# A minibinder against an archaeal DUF4258 domain-containing protein

The target, a DUF4258 domain-containing protein from Archaea: MGIYSTKPIQRVSPQEFQDLIKGKNVVISPHAIWHLSNQQRKVFNVEELISMVKRETPRKVYLQENERYAAYYRKSDGYRKLIIEIKDNKTIVVTFVDMSEIPKLNL

The starting minibinder, 87 residues long: SSSSYYLSEEAARAYRRLLRKAVRNPKMRNMSPEEKEKIMRKIVKKNKLPEEYLSYMMDDFDIYLEDGRYLDDDDDDDDDELLALLA

Structure prediction before any mutation:
């Protein structure tokens, strides 16, 4: 409803998403790891997020009402959802979560 | 400092506890986006966080609602003071 709403409003093809981020620097927001425990942060490799965005094609992408993208990447055991903001010629990873399945949305 | 968008370790820990408790709270699961924003805005103001944090908290909260497996093990301390912020 407002500029903070995370409601998915449109499906974006993986290729269209790749075109949107092509050539833009990938930046990890300082907030991207706030949700991790101290133990998880000690072992988390932030470059893993950068590499995923730069080198992999997401399986599904949705545009959210807040104009951010929910991009779902395949992992060996499940998926990783990245919330991505495209702004000022940068691809910004806002946050992420690992999950077993991609939500089934009728968009 | 007002020029930093990084949370201190204590504030980050408090933020995670808030998200964890909010995900488990049936009241918050049934809130409209407008109601969620109202509560998160109160938290942002009470903790003197930049307004920008409101949008980050909304995305993190939504992520936690999709898959509760992201909840931490018990190596973090709980803090009842932070739960009072939701009241």
């Amino acid at each position: 409803m407002g500029i903070y709403s995370t409601k998915p409003i449109q499906r974006v093809s993986p290729q269209e998403f790749q075109d949107l981020i092509k050539g833009k620097n990938v930046v990890i927001s300082p907030h991207a790891i706030w949700h991790l425990s101290n133990q998880q942060r000690k072992v988390f490799n932030v470059e893993e997020l950068i590499s995923m965005v730069k080198r992999e094609t997401p399986r599904k992408v949705y545009l959210q009402e807040n104009e951010r993208y929910a991009a779902y990447y395949r992992k060996s055991d499940g998926y990783r959802k990245l919330i991505i903001e495209i702004k000022d010629n940068k691809t910004i990873v806002v946050t992420f979560v690992d999950m077993s399945e991609i939500p089934k949305l009728n968009l | 400092s007002s020029s930093s968008y990084y949370l201190s370790e204590e504030a980050a820990r408090a933020y995670r506890r808030l998200l964890r408790k909010a995900v488990r709270n049936p009241k918050m699961r049934n809130m409209s986006p407008e109601e969620k924003e109202k509560i998160m805005r109160k938290i942002v103001k009470k903790n003197k966080l930049p307004e920008e944090y409101l949008s980050y908290m909304m995305d993190d909260f939504d992520i936690y609602l999709e898959d509760g497996r992201y909840l931490d093990d018990d190596d973090d301390d709980d803090d009842d003071e932070l739960l009072a912020l939701l009241a």

The site spans a helical patch around target H31, W34 and H35, a strand surface including target R68, K81, T95 and V97, and a loop carrying target Y4 and T6. Binder helix 1 faces the patch, helix 2 reaches the loop, and helix 3 runs across all three.

All structures and binding effects here are computed, not measured. Each design makes replacements in the baseline, the best binder up to that point. Residues belong to the binder unless assigned to the target.

## The helical patch and its surroundings

Design Y6V+R13T+D72Q is predicted to be neutral for binding. Y6 rests against target P30, whereas valine only grazes target W34. Position 13 stays peripheral, and Q72 gives up the aspartate's contact with target S37. These edge contacts seem dispensable, and the baseline stands.

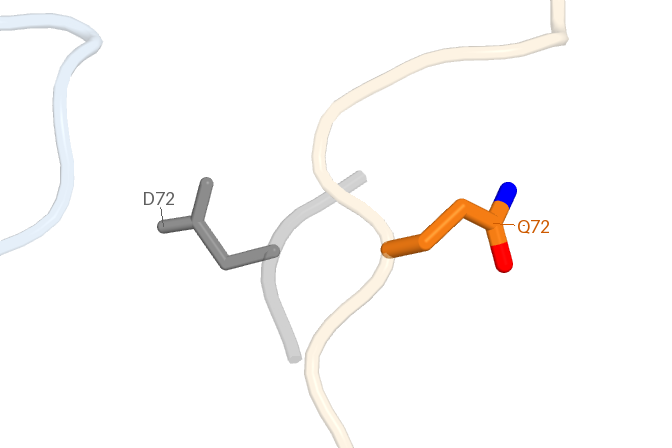
D72Q, with the old binder laid onto the new pose and the old side chain gray, the new orange; target residues, blue in close-ups, are too distant to appear here. Each close-up shows one of several predicted models, with close polar atoms joined by dashes; the text follows the consensus of the predictions, so the two can differ.

A12Y, in helix 1, is predicted to favor binding. Alanine scarcely reaches target W34, while tyrosine packs against it, plausibly covering an exposed aromatic surface. L7 leaves that tryptophan, but Y15 now meets target H31 and D60 hydrogen-bonds to the same histidine. This design becomes the baseline.

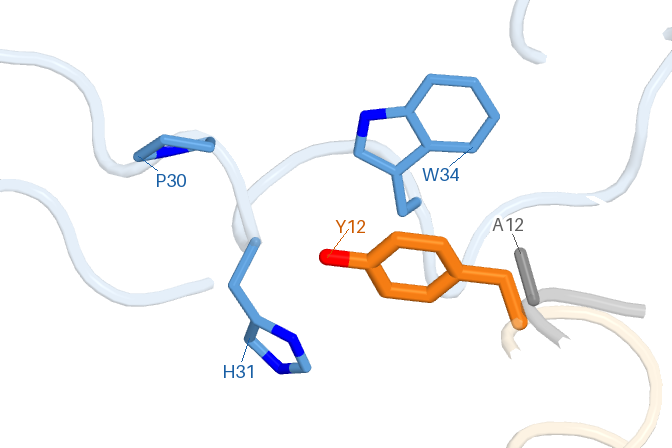
A12Y beside target P30, H31 and W34.

The modelled interaction of the L54W+R69M variant loses strength against the baseline. W54 still lies on target Y4. M69 trades the arginine's hydrogen bond to the backbone of target D98 for packing on target W34, H35 and V97. The pose shifts, and D59 loses target Q64 and I83, suggesting that the new hydrophobic contacts come at the expense of helix 3's fit.

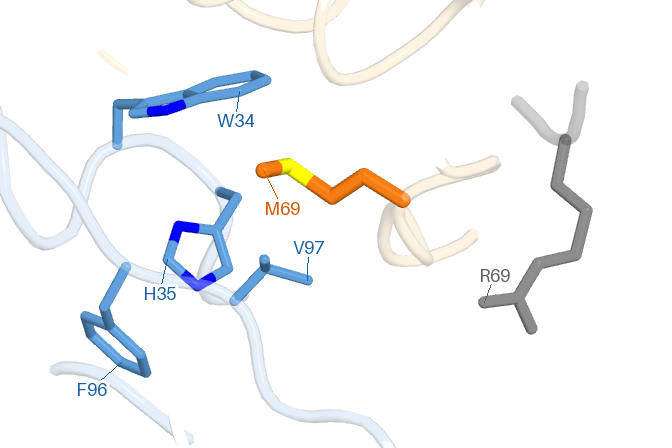
R69M with target W34, H35, F96 and V97, the old binder laid onto the new pose.

With S4F+R13K+M58L, the binder is expected to bind much less tightly, and no reliable pose emerges. Neither S4 nor R13 has a steady partner in the baseline, whereas M58 packs against target Y4. A branched leucine may fit there poorly, but the three effects cannot be separated.

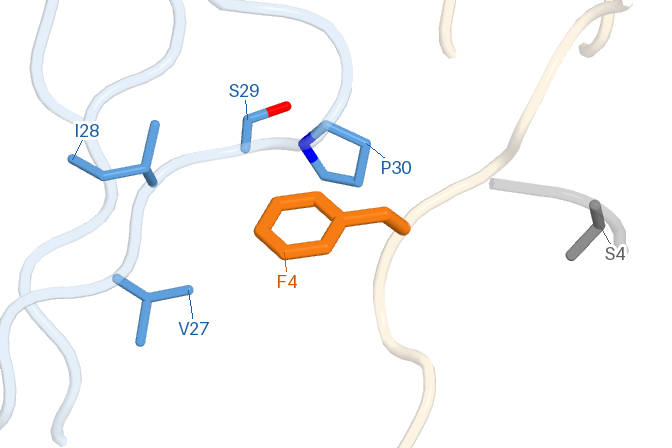
S4F near target V27, I28, S29 and P30, the variant laid onto the earlier pose.

Design E51K+R69E is neutral for predicted binding and is set aside. K51 loses a faint contact with target Y4, and E69 loses the hydrogen bond to the backbone of target D98. Tolerance of both charge reversals suggests that neither position anchors the complex.

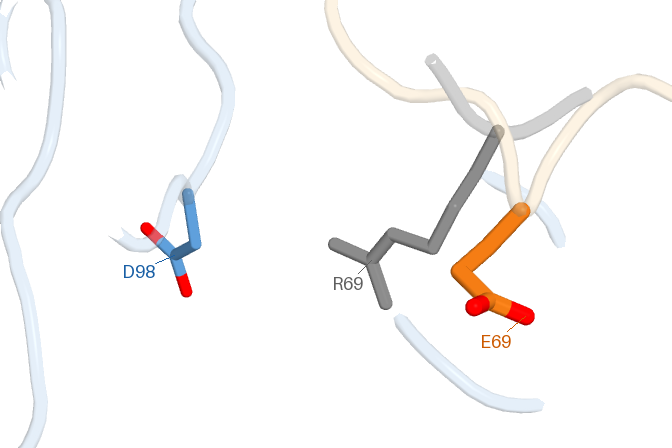
R69E beside target D98.

## The N-terminal loop and the strand surface

L54Y, in helix 3, disfavors binding in the model. Leucine packs against target Y4, but the larger tyrosine hardly reaches it, and R16 loses its packing on target L36. A compact aliphatic side chain seems to suit this spot better than a ring, consistent with the earlier design containing L54W.

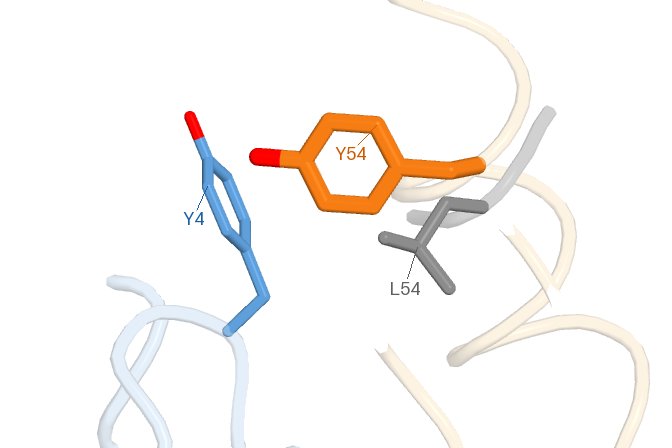
L54Y beside target Y4.

The R16Q+E37R+L54V variant loses much of the baseline's predicted strength and has no dependable pose. In the baseline, R16 hydrogen-bonds to the backbone of target W34 and L36, while E37 and L54 both pack on target Y4. Two separate parts of the interface are altered at once, so no single replacement can be blamed.

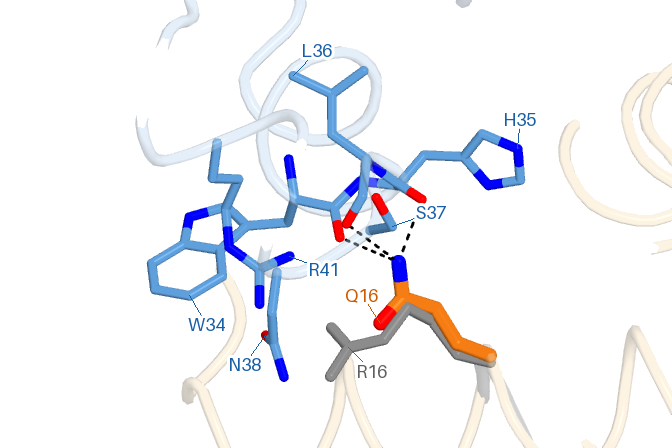
R16Q among target W34, H35, L36, S37, N38 and R41.

With D60T, the binder is predicted to bind far less tightly, and the model finds no convincing placement. D60 hydrogen-bonds to target H31 and T95, tying helix 3 to both the helical patch and the strands. Threonine is uncharged, branched and less suited to helices, so it probably cannot stand in for the carboxylate at this junction.

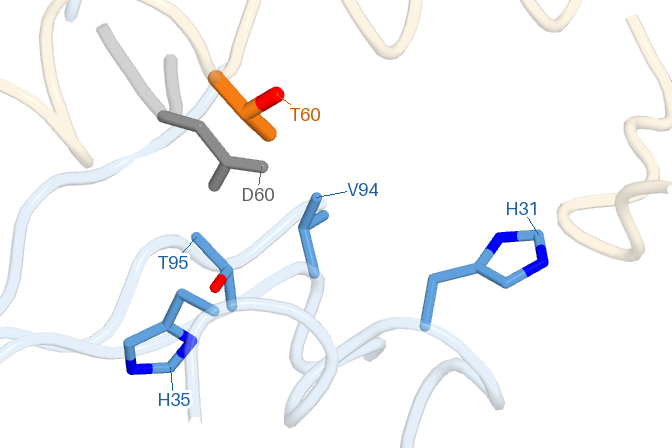
D60T with target H31, H35, V94 and T95.

Design Y6P+E35K+I63N is computed to be favorable for binding. P6 gives up the tyrosine's packing on target W34, and position 35 has no steady partner in either form. I63 lies across target K81, I83, T95, F96 and V97; asparagine covers less, retaining target K81 and V97, but hydrogen-bonds to the lysine. Elsewhere, E9 bonds to target N38, Y64 reaches target V97 and E66 meets target P103.

A polar partner for the lysine is a plausible advantage, though its contribution is not isolated. All three replacements enter the baseline.

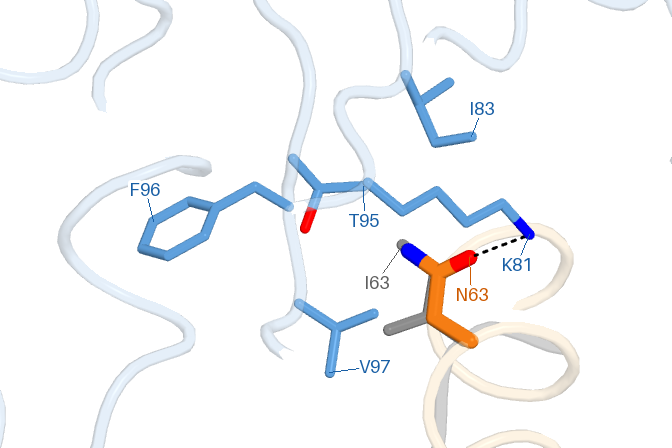
I63N over target K81, I83, T95, F96 and V97.

R41I, in the binder's helix 2, is predicted to disfavor binding. The arginine only brushes target Y4, and isoleucine has no steady contact. M58 also loses its packing on that tyrosine, so the cost may arise indirectly, through the arrangement of neighboring side chains.

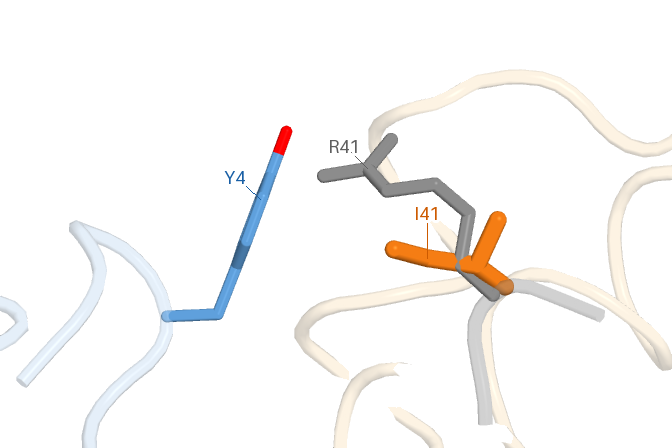
Binder R41I near target Y4.

The interaction computed for the M58F variant is far weaker than the baseline's. Phenylalanine packs on target Y4 as methionine does, but S55 loses its backbone hydrogen bond to target R68, and E66 leaves target P103. The rigid ring may unsettle helix 3 where flexible methionine adapts. This would also fit the earlier result with M58L.

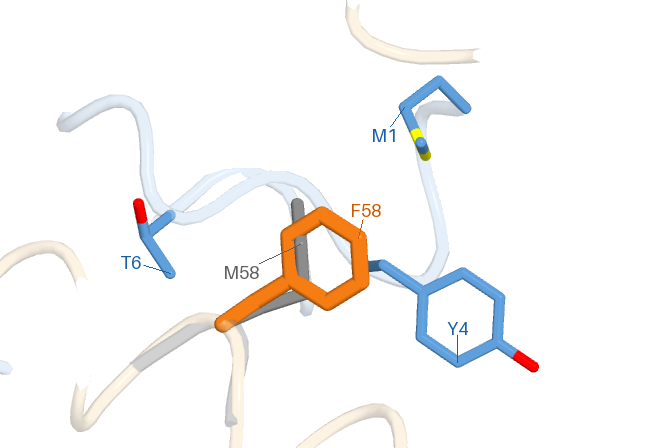
M58F with target M1, Y4 and T6.

With E37D, predicted binding is much less tight. The charge is unchanged, but the side chain is one methylene shorter, and its packing on target Y4 fades to a glancing contact. A new hydrogen bond from E34 to the backbone of target M1 does not compensate. Reach probably matters here, as may aspartate's lower preference for helices.

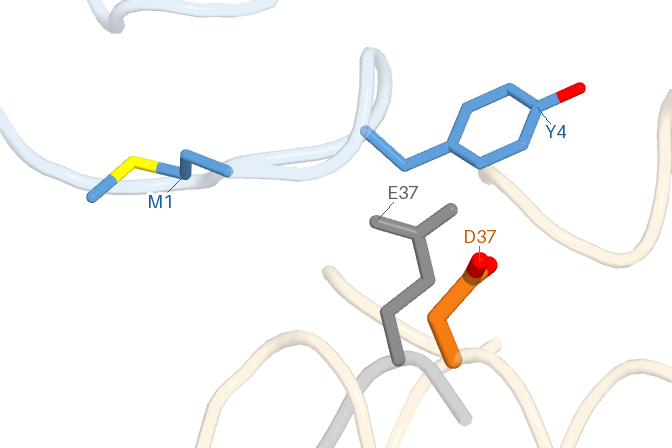
E37D beside target M1 and Y4.

## The far end of helix 3 and the helical patch

Design D67A+R69Q is favorable for predicted binding and becomes the baseline. D67 packs on target M99, whereas alanine only skims target V97, D98 and M99. Q69 loses the arginine's faint contact with target S100. Across the interface, E9 now packs on target W34, and Y12 on target H31 and H35.

Removing a carboxylate near target D98 may relieve repulsion. However, the replacements are not separated, and similar helix 1 contacts appear in weaker designs, so the contacts explain little.

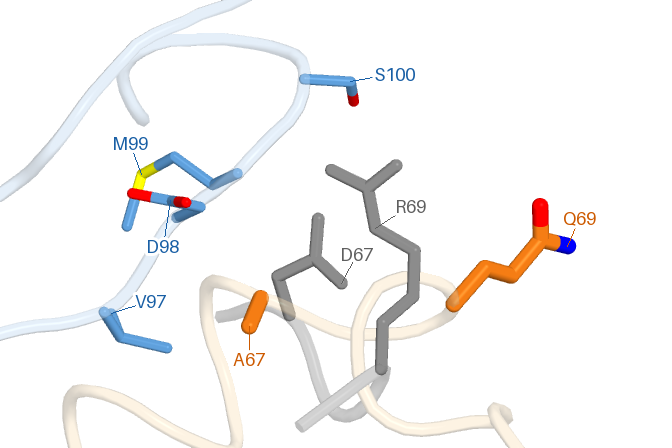
D67A+R69Q beside target V97, D98, M99 and S100.

E9D+R16E+D75V has a neutral influence on modelled binding, and the baseline is retained. The shorter D9 loses the salt bridge to target R41 and the packing on target W34. E16 takes up that tryptophan, abandoning the arginine's contacts with target L36, S37 and Q40, while V75 has no steady partner. Arginine is apparently not essential at position 16, although losses and gains may cancel.

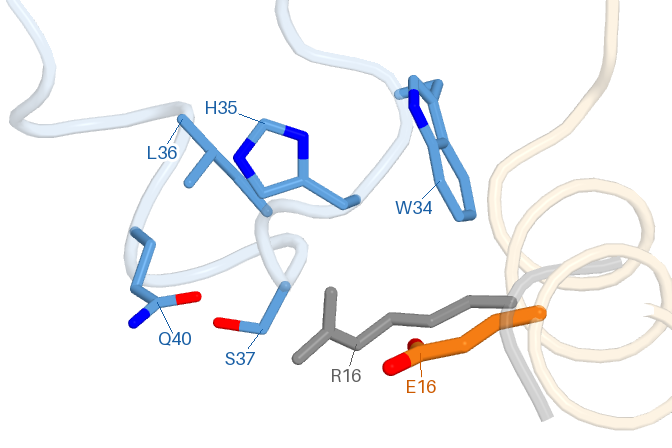
R16E with target W34, H35, L36, S37 and Q40.

The D60T+D72E variant falls far below the baseline in predicted strength. Position 72 has no steady contact in either form. T60 keeps hydrogen bonds to target H31 and T95, but the pose shifts, and Y12 moves from target H31 toward target L36, N38 and R41. Given the result for D60T alone, threonine is the likely cause: the same bonding partners do not guarantee the same geometry.

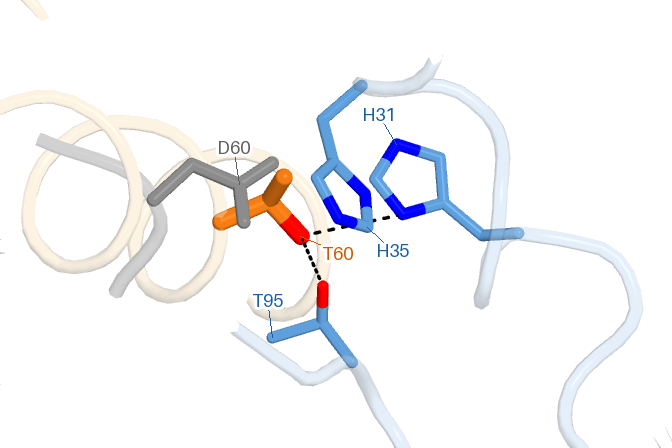
D60T with target H31, H35 and T95.

With Y12M+P33S, the binder is expected to bind about as tightly, so the baseline stays. Methionine loses the tyrosine's contacts with target H31 and H35 but packs on target W34 and R41, as L7 and Y15 also settle against the tryptophan. Position 33 only grazes target S5 either way. Covering target W34 seems to matter more than having an aromatic ring at position 12.

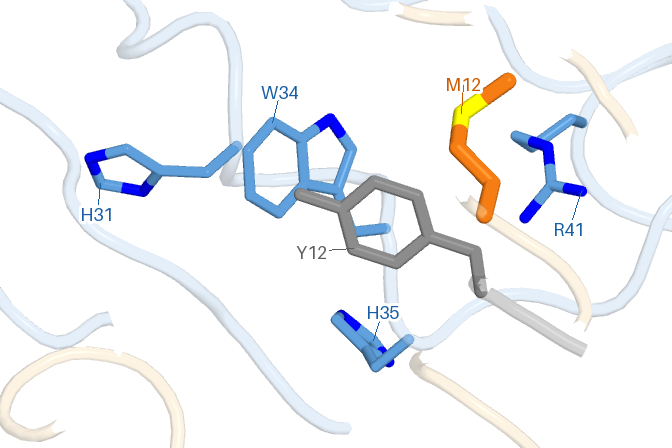
Y12M among target H31, W34, H35 and R41.

Design R16K+Y56H+L71F is predicted to be unfavorable for binding and is not kept. K16 exchanges the arginine's contacts with target L36, S37 and Q40 for packing on target H35, and sits near the like charge of target R41. H56 retains the tyrosine's partners, target H31 and V94, with a smaller ring, and position 71 remains marginal. Repulsion or reduced burial could contribute, but neither is isolated.

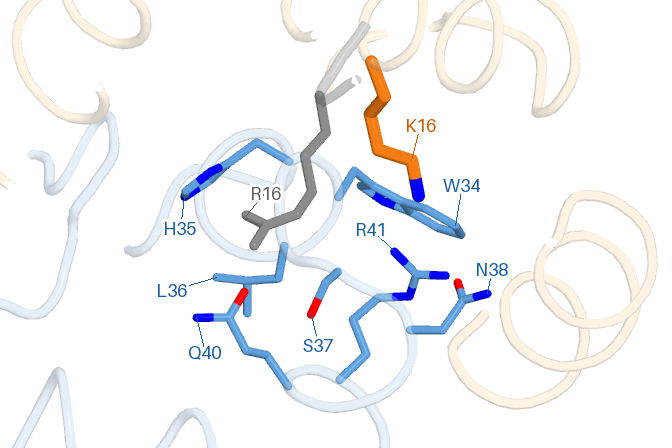
R16K near target W34, H35, L36, S37, N38, Q40 and R41.

## The whole interface

The best design carries Y6P+A12Y+E35K+I63N+D67A+R69Q. It is predicted to bind far better than the starting minibinder, with a confidently modelled interface.

Its sequence: SSSSYPLSEEAYRAYRRLLRKAVRNPKMRNMSPEKKEKIMRKIVKKNKLPEEYLSYMMDDFDNYLEAGQYLDDDDDDDDDELLALLA

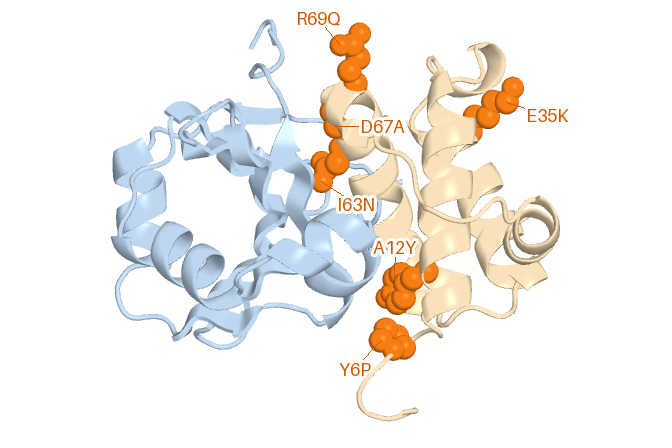
The final complex, with the target pale blue, the binder pale orange and the side chains that differ from the start as orange spheres.

The predictions favor a binder that holds all three parts of the site. On the helical patch, they favor a large hydrophobic side chain at position 12, tyrosine or possibly methionine, against target W34. At the junction with the strands, they favor aspartate at position 60, bonded to target H31 and T95. Around target Y4 they favor E37, L54 and M58, with the binder's R41 retained nearby.

Along the strands, the best model pairs S55 and D59 with target R68, contacts never varied directly, and N63 and E66 with target K81. It has uncharged residues at positions 67 and 69. Support for these two and for N63 comes only from combined replacements, while positions 6, 13 and 72 appear permissive.

The predictions argue against aromatic rings at positions 54 and 58, a shorter acid at 37, isoleucine at 41 and threonine at 60. At these positions, fit appears to count for more than added bulk or preserved charge.